# Interface variants of an antibody Fv against a copper chaperone

The target was a copper chaperone from Actinomycetota.

Target sequence: MSEQTYTVTGMTCDHCVRSVTEEIGGIDGVTGVVVDLPTGKVTVRSGTALDVADVRGAVEEAGYELTA

Starting Fv, numbered sequentially along each chain: VH: EVQLVQSGAEVKKPGASVKVSCKASGYTFTDSSIHWVRQAPGQGLEWIGKIRLRKGFTTYRRKFQGRVTMTADTSTSTVYMELSSLRSEDTAVYYCARMERIPNRPNFLDYWGQGTLVTVSS VL: DVQVTQSPSSLSASVGDRVTITCRSSQSIEDNFGAKDLSWYLHKPGKAPQLLIYEISNRASGVPDRFSGSGSGTDFTLTISSLQPEDFATYYCQQNGVFSITFGQGTKVEIK

Predicted structure:
Amino acid sequence: MSEQTYTVTGMTCDHCVRSVTEEIGGIDGVTGVVVDLPTGKVTVRSGTALDVADVRGAVEEAGYELTA
Amino acid sequence: EVQLVQSGAEVKKPGASVKVSCKASGYTFTDSSIHWVRQAPGQGLEWIGKIRLRKGFTTYRRKFQGRVTMTADTSTSTVYMELSSLRSEDTAVYYCARMERIPNRPNFLDYWGQGTLVTVSS
Amino acid sequence: DVQVTQSPSSLSASVGDRVTITCRSSQSIEDNFGAKDLSWYLHKPGKAPQLLIYEISNRASGVPDRFSGSGSGTDFTLTISSLQPEDFATYYCQQNGVFSITFGQGTKVEIK
């Protein structure tokens, strides 16, 4: 099990959280996604470590930007 | 004006495949997802899946996993849904519908195609 | 994901009647994101479905004010305050899950 926190910029509302949760949650192996909207921190729990490129692609599909 | 125009009716035998197209116009294609919804005779609306058009990511309802493939051609603003291993219970009208994926906007299916009747018969 | 169940499955009404359709979800749709992803659609035979209400209570553009939505938690209602001839149709509630969409089974509103 792996847990990693990322910073996502551009999220300003509840629909942002849902879109980011959807796209990251759709990556193979992801078992949990928690978004802290005020800080832009996204904590992802997974069976194995994720490739950051996959996380970035998911965030970009949702319409936002991964900064960390 | 937003429009979704679907391909015409199809008649298929059990075991065949069908590919339905949905051509979008009047908006920025890649700022959306296209959802596919069907209605069998005497039944309600049933969601099949979606394709999100920035990266082309797909999500399929588990019932259709392994039988459905959704693809897009951004140069023609067209989405395709292919359903394989057809059975008589796949007889339905198939709709495409748009959901905007513009940051900070609510999500709903605001524009629908006209529907494509797919008939599966022996 | 979340299941939604409508009641009644059908009803008969006259022009001018107040009509109420309910939708119940298997889990609360108001989550820690605050999202309110419950919508209502109208569908007539031979035509595409039409969005009526989004986010529980907001009318879509061009939808007459006789249509209203309400509810919270797991219980939601579409109300037509004075039924018009063009309102005889099948109505669907729709909920977004994290990955998928669920429609209710539909409520057919027929002329009495």
């Amino acid at each position: 099990m792996s847990e990693q926190t990322y910073t996502v910029t551009g999220m300003t509302c509840d629909h942002c959280v849902r879109s980011v949760t959807e796209e990251i949650g759709g990556i193979d192996g992801v078992t949990g996604v928690v978004v802290d909207l005020p800080t832009g921190k996204v904590t992802v729990r997974s069976g194995t470590a994720l490739d950051v490129a996959d996380v970035r692609g998911a965030v970009e599909e949702a319409g936002y930007e991964l900064t960390a | 004006e937003v429009q979704l125009v679907q391909s015409g009716a199809e008649v298929k035998k059990p075991g065949a495949s069908v590919k339905v197209s949905c051509k979008a116009s009047g908006y920025t294609f890649t700022d959306s997802s296209i959802h596919w919804v069907r209605q069998a005779p005497g039944q309600g609306l049933e969601w099949i899946g979606k394709i999100r058009l920035r990266k082309g990511f797909t999500t399929y309802r588990r019932k259709f996993q392994g039988r459905v493939t959704m693809t897009a051609d951004t140069s023609t603003s067209t989405v395709y849904m292919e359903l394989s291993s057809l059975r008589s219970e796949d007889t339905a009208v198939y709709y495409c519908a748009r959901m905007e994926r513009i940051p900070n906007r609510p999500n709903f299916l605001d524009y629908w195609g006209q529907g494509t009747l797919v008939t599966v018969s022996s | 994901d979340v299941q939604v169940t409508q009641s009644p499955s059908s009803l008969s009404a006259s022009v001018g009647d107040r009509v109420t359709i309910t939708c119940r979800s298997s889990q609360s749709i108001e989550d820690n994101f605050g999202a309110k992803d419950l919508s209502w659609y109208l569908h007539k035979p031979g035509k595409a479905p039409q969005l009526l209400i989004y986010e529980i209570s907001n009318r879509a553009s061009g939808v007459p004010d006789r249509f209203s939505g309400s509810g919270s938690g797991t219980d939601f209602t579409l109300t037509i305050s004075s039924l018009q001839p063009e309102d005889f149709a099948t109505y669907y509630c729709q909920q977004n899950g994290v990955f998928s969409i669920t429609f209710g089974q539909g409520t057919k509103v027929e002329i009495k």

All structures and binding outcomes described here were computed, and none was measured.

## 1. Light F33Y

The light F33Y design had a lower predicted affinity than the starting Fv, which served as the first template. Light F33, in CDR-L1, had rested against target V17 and T21. Tyrosine added only a hydroxyl to the ring, but the design could not be placed reliably on the target, so the cause of the loss was unclear.

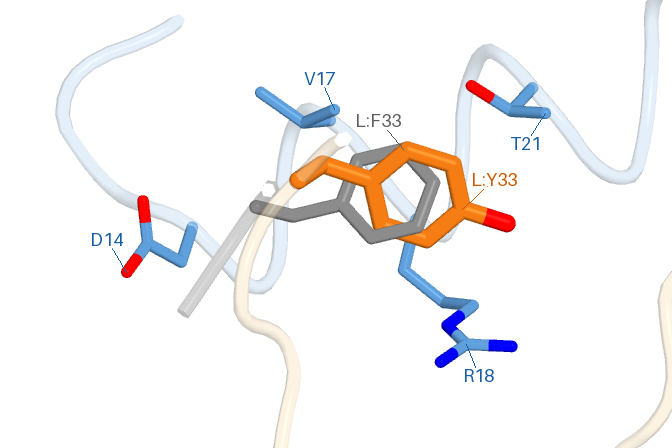
Light F33Y with target V17, R18 and T21, showing the old side chain in gray, the new one in orange and target residues in blue. Each close-up shows one of several predicted models, with close polar atoms joined by dashes; the text follows the consensus of the predictions, so the two can differ.

## 2. Heavy R52L and K55R

The binder bearing heavy R52L and K55R was predicted to bind far worse than the template. In CDR-H2, heavy R52 had formed a salt bridge with target E23, and heavy K55 another with target E60. No dependable complex emerged. Leucine removed a positive charge whereas arginine conserved one, making R52L the likelier cause, although the edits were not separated.

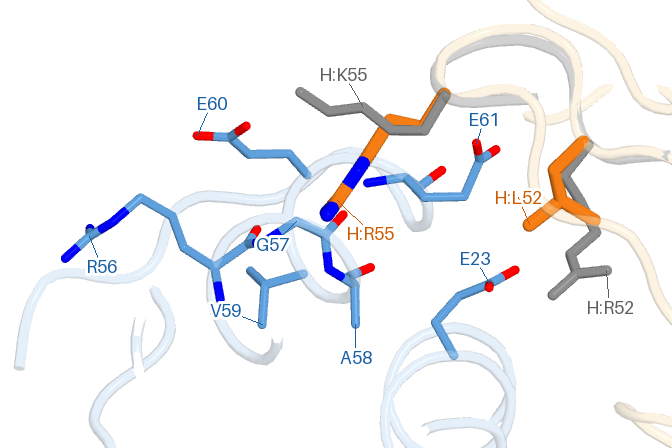
Heavy R52L and K55R, laid onto the template's pose, with target E23, E60 and E61.

## 3. Heavy R101V

The model indicated that heavy R101V greatly weakened the interface. From CDR-H3, heavy R101 had formed salt bridges with target E22, E23 and E61. The design's binding mode was uncertain, but a short, neutral valine presumably could neither reach these carboxylates nor balance their charge.

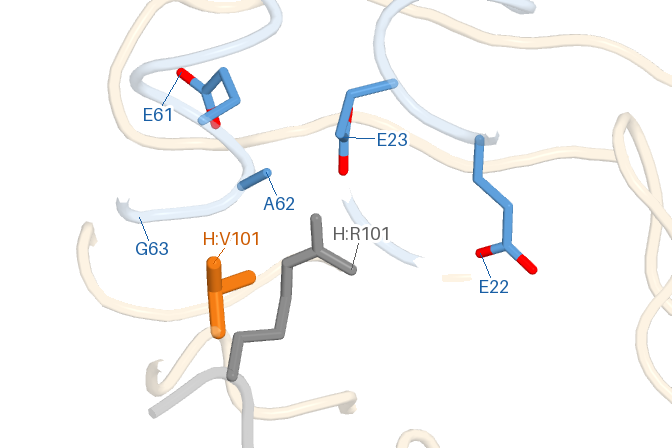
Heavy R101V with target E22, E23 and E61.

## 4. Light F33V

If light F33V were made, binding would be expected to suffer. The phenylalanine had covered target V17 and T21, and no trustworthy placement was obtained without it. Valine was also hydrophobic, so the loss suggested that this position needed the reach or flat face of a ring.

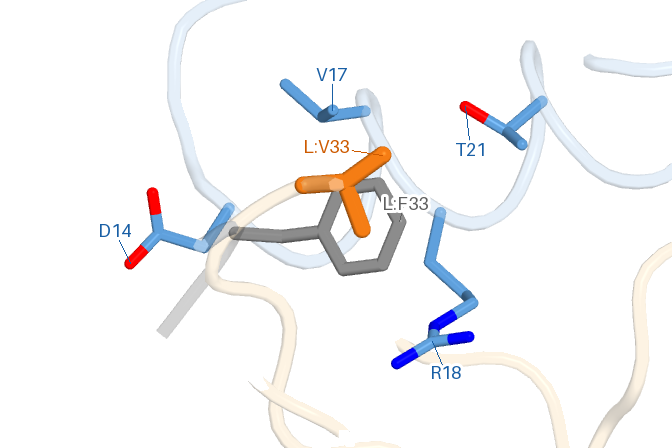
Light F33V with target V17, R18 and T21.

## 5. Light A35N and V98H

Light A35N and V98H, placed together in the template, seemed highly unfavorable to predicted binding. Light A35 had only grazed target D14 and R18, while light V98, in CDR-L3, had lain against target T21 and E22. Both edits made a nonpolar side chain polar, but the resulting complex was too uncertain to interpret, and neither could be blamed alone.

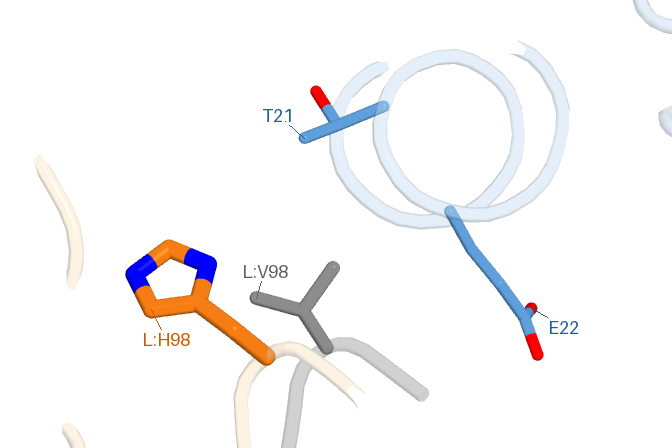
Light V98H, laid onto the template's pose, with target T21 and E22.

## 6. Heavy N104D and light A35F

When heavy N104D and light A35F were put into the binder, predicted affinity rose, and this design became the template. Light F35 packed against target D14, H15 and R18, a surface that alanine had scarcely reached. In CDR-H3, heavy D104 stayed against target C13 but lost the asparagine's hydrogen bonds to target T12 and Y64.

Elsewhere, heavy R54 and R101 gained hydrogen bonds to the target backbone at A62 and E61, respectively, while light F99 lost contact with target G25. The added aromatic packing was a plausible source of the gain, but neither edit was tested alone.

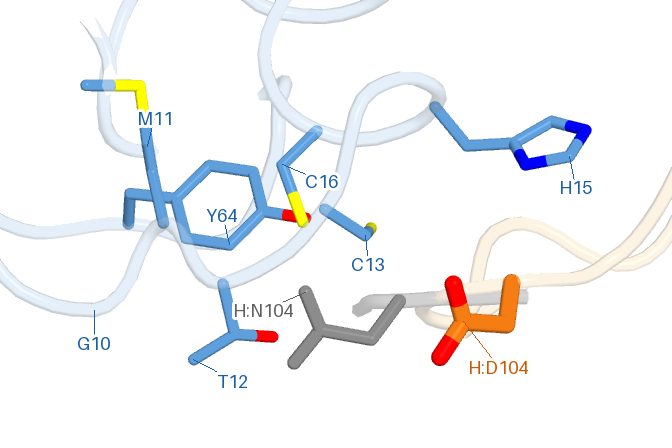
Heavy N104D with target T12, C13, H15 and Y64.

## 7. Heavy R52E and R101Y

The design with heavy R52E and R101Y had a far lower computed affinity than the new template. Both arginines had paired with target E23, and heavy R101 also with target E61. No reliable arrangement was found. Removing both positive charges and adding a negative one probably turned attraction to this acidic patch into repulsion.

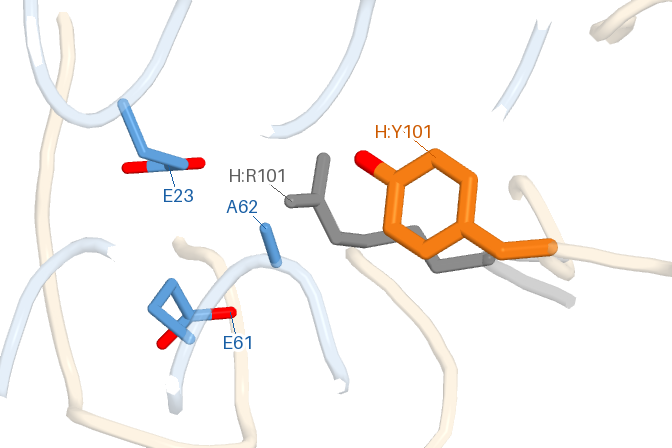
Heavy R101Y, laid onto the template's pose, with target E23, E61 and A62.

## 8. Light F33Y in the updated template

The binder bearing light F33Y was now predicted to bind about as well as the template, and the edit was not retained. Light F33 had contacted target V17, R18 and T21, whereas tyrosine kept only V17. Salt bridges gained from heavy K50 and R101 to target E22 may have compensated. The contrast with design 1 suggested that tolerance of the hydroxyl depended on the rest of the interface.

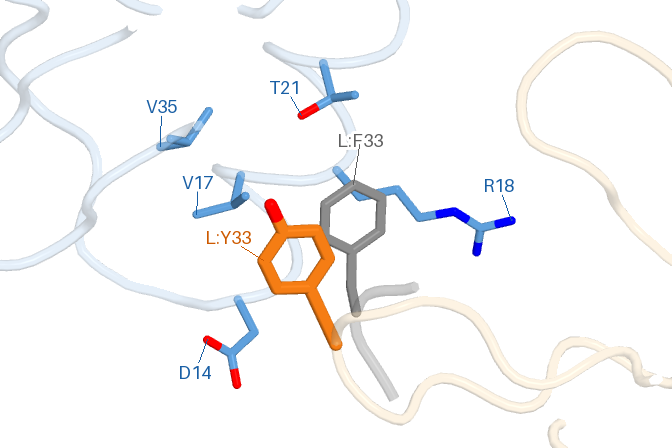
Light F33Y with target D14, V17, R18 and T21.

## 9. Heavy R101T and light D37Q

According to the model, heavy R101T with light D37Q severely weakened the interface. Heavy R101 had formed salt bridges with target E23 and E61, and light D37 with target R18. Both replacements were polar but uncharged, so neither could sustain an ion pair, and the binder had no well-defined position. The loss agreed with design 3, leaving the share of light D37Q unknown.

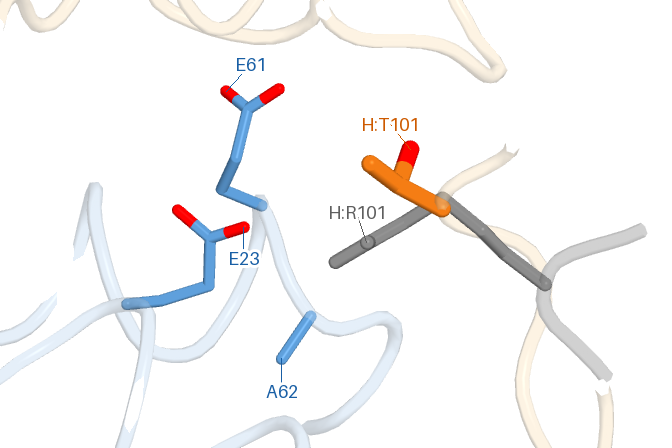
Heavy R101T with target E23, E61 and A62.

## 10. Heavy R52I

If heavy R52I were made, binding would be expected to deteriorate sharply. The arginine had paired with target E23 and lain against target E61, while the isoleucine design gave no credible complex. This single edit isolated the importance of heavy R52, where a branched hydrocarbon was apparently a poor partner for the target's carboxylates.

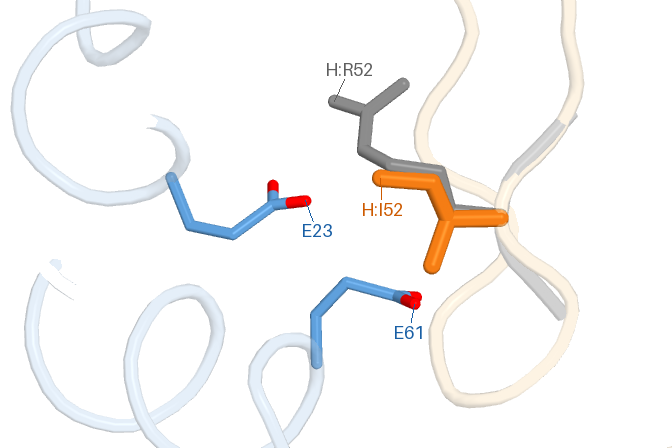
Heavy R52I, laid onto the template's pose, with target E23 and E61.

## 11. Heavy N107K

Heavy N107K, placed in the template, appeared unfavorable to modelled binding. This CDR-H3 asparagine had made only marginal contact with target R18. Lysine gained a salt bridge with target E22, but also pressed against target R18, bringing like charges together. That repulsion probably outweighed the new ion pair.

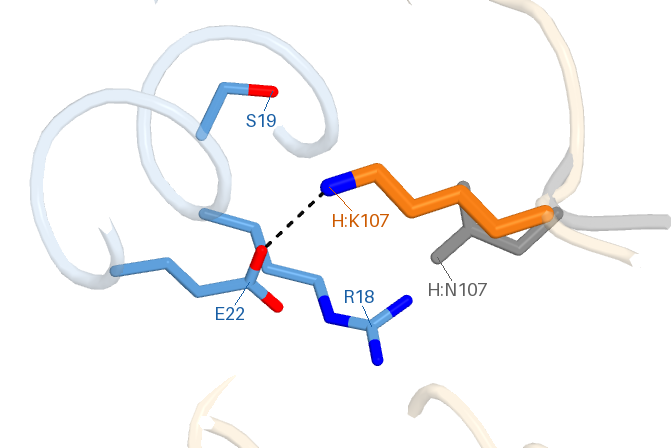
Heavy N107K with target R18, S19 and E22.

## 12. Light V98L

When light V98L was introduced, computed affinity rose, and the edit was carried into the template. Valine had packed only against target E22, whereas leucine also reached target R18. Heavy K50, R52 and R101 each gained a salt bridge with target E22. The longer nonpolar side chain may therefore have both filled space and steadied that glutamate beside the heavy chain.

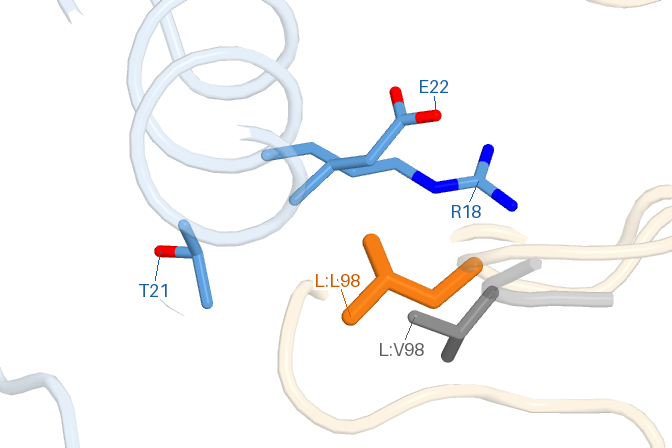
Light V98L with target R18, T21 and E22.

## 13. Heavy G56A and D104S

The predicted affinity of the design with heavy G56A and D104S was far below that of the template. The backbone of heavy G56 had hydrogen-bonded to target E61, which alanine merely brushed. Heavy S104 lost the packing against target C13 and only skimmed target H15.

Heavy R52 also lost its salt bridge with target E22, and heavy R54 its contacts with target A62 and G63, despite new packing by heavy F57 and T59. This pattern suggested a shift of CDR-H2, perhaps because alanine allows fewer backbone conformations than glycine, though either edit could have contributed.

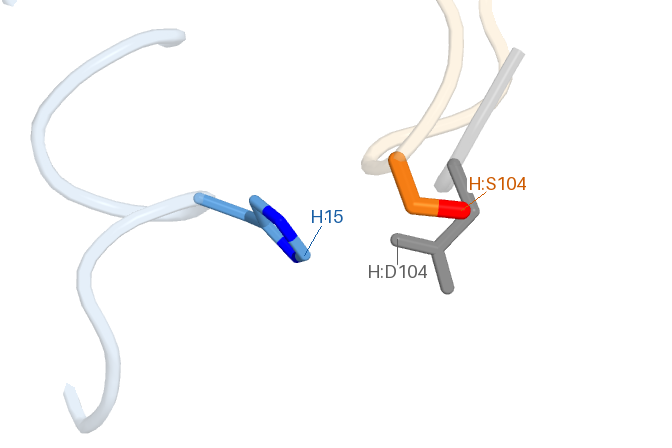
Heavy D104S with target H15, the old binder laid onto the new pose.

## 14. Heavy L53V and light L98R

The binder bearing heavy L53V and light L98R was predicted to hold the target far less well than the template. Heavy L53 had hardly met target E61, whereas light L98 had packed against target R18 and E22. The new contacts could not be established. An arginine beside target R18 might have been repelled, as proposed for lysine in design 11, but an effect of heavy L53V on its loop remained possible.

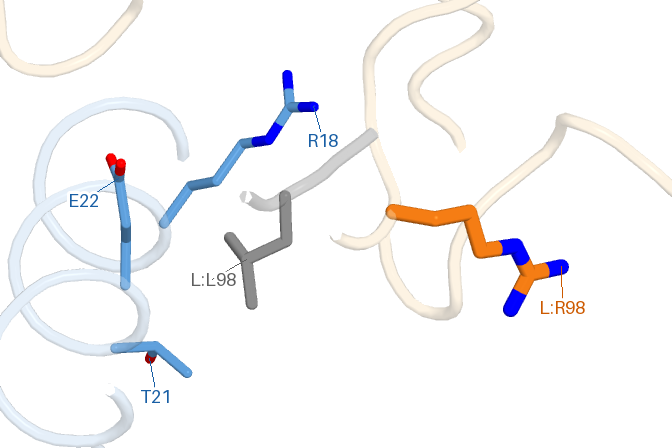
Light L98R, laid onto the template's pose, with target R18, T21 and E22.

## 15. Heavy R54Y and light D31S

In the model, heavy R54Y with light D31S greatly weakened the interface. Heavy R54 had hydrogen-bonded to the target backbone at E61 and A62, and light D31 had formed a salt bridge with target R18. No convincing bound structure was obtained. Tyrosine lacked arginine's array of hydrogen-bond donors and serine lacked aspartate's charge, so either could have accounted for the loss.

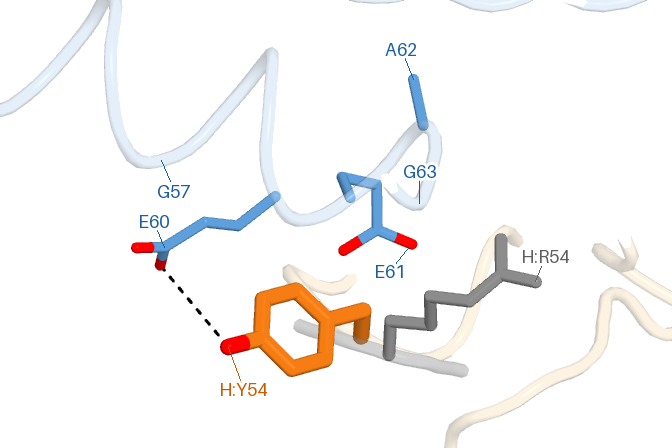
Heavy R54Y with target E61, A62 and G63.

## 16. Heavy R52F

If heavy R52F were made, binding would be expected to be severely compromised. Phenylalanine packed against target E23 and E61 but could not replace the arginine's salt bridges with target E22 and E23. Neighboring heavy R54 and K55 also lost contacts, although heavy F57 and T59 gained some. Together with the leucine, glutamate and isoleucine designs, this implied that the position needed positive charge as well as bulk.

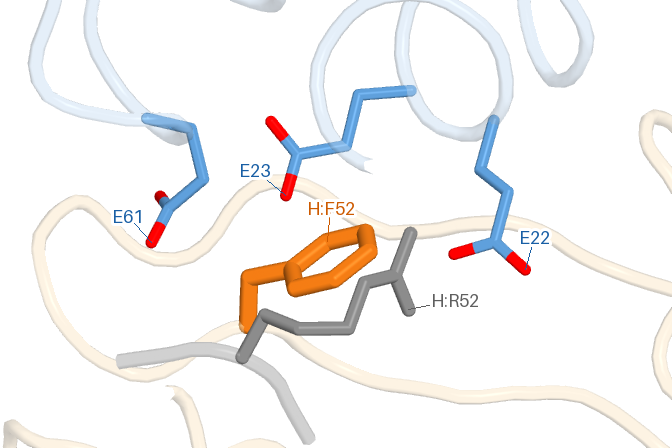
Heavy R52F with target E22, E23 and E61.

## 17. Light D37E

Light D37E, placed in the template, seemed favorable to predicted binding and was retained. Aspartate and glutamate both formed a salt bridge from CDR-L1 to target R18. Meanwhile, the backbones of heavy R105 and light N96 lost hydrogen bonds to target H15 and R18, respectively. The extra methylene may have eased the geometry of the ion pair, but the contacts alone did not explain the gain.

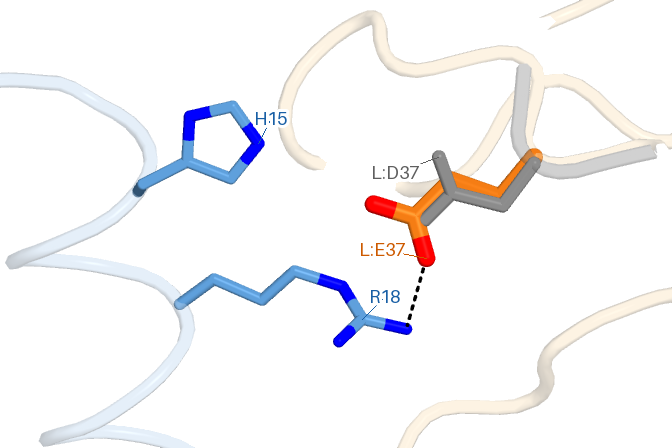
Light D37E with target H15 and R18.

## The final design and the target's preferences

Design 17 was the best overall, carrying heavy N104D and light A35F, D37E and V98L. It was predicted to bind far better than the starting Fv, and its interface was modelled with confidence.

Final Fv: VH: EVQLVQSGAEVKKPGASVKVSCKASGYTFTDSSIHWVRQAPGQGLEWIGKIRLRKGFTTYRRKFQGRVTMTADTSTSTVYMELSSLRSEDTAVYYCARMERIPDRPNFLDYWGQGTLVTVSS VL: DVQVTQSPSSLSASVGDRVTITCRSSQSIEDNFGFKELSWYLHKPGKAPQLLIYEISNRASGVPDRFSGSGSGTDFTLTISSLQPEDFATYYCQQNGLFSITFGQGTKVEIK

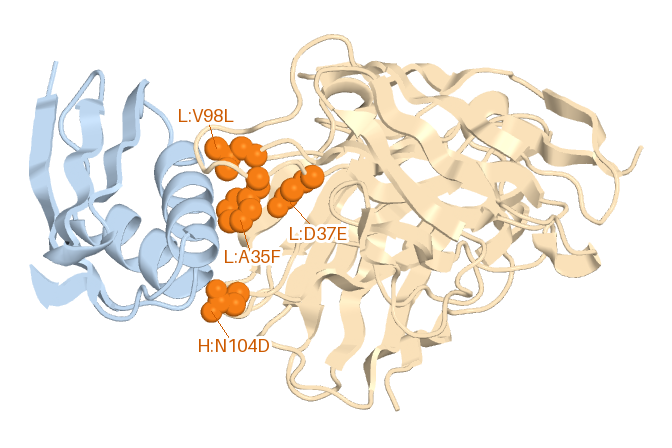
The final complex, with the target in pale blue, the binder in pale orange and side chains that differ from the start as orange spheres.

The predictions favored a basic heavy-chain surface facing the target's helical glutamates, E22, E23, E60 and E61. Arginines at heavy 52 and 101 had the strongest support, since single replacements at either position caused large predicted losses. Heavy K50 and K55 added salt bridges, while heavy R54 and G56 supplied hydrogen bonds around target E61 and heavy D104 rested on target C13. None of these supporting positions was varied alone.

On the light chain, the predictions favored surrounding target R18 with acidic and nonpolar side chains. Glutamate was preferred to aspartate at light 37, and leucine to valine at light 98. Light 33 suited an aromatic ring against target V17, with phenylalanine more dependable than tyrosine. Phenylalanine at light 35 and aspartate at light 31 fitted the same picture, though the evidence came from paired edits.

The predictions argued against neutral or acidic replacements for heavy R52 and R101, a small side chain at light 33, and new positive charge beside target R18, even where that charge could also reach a glutamate.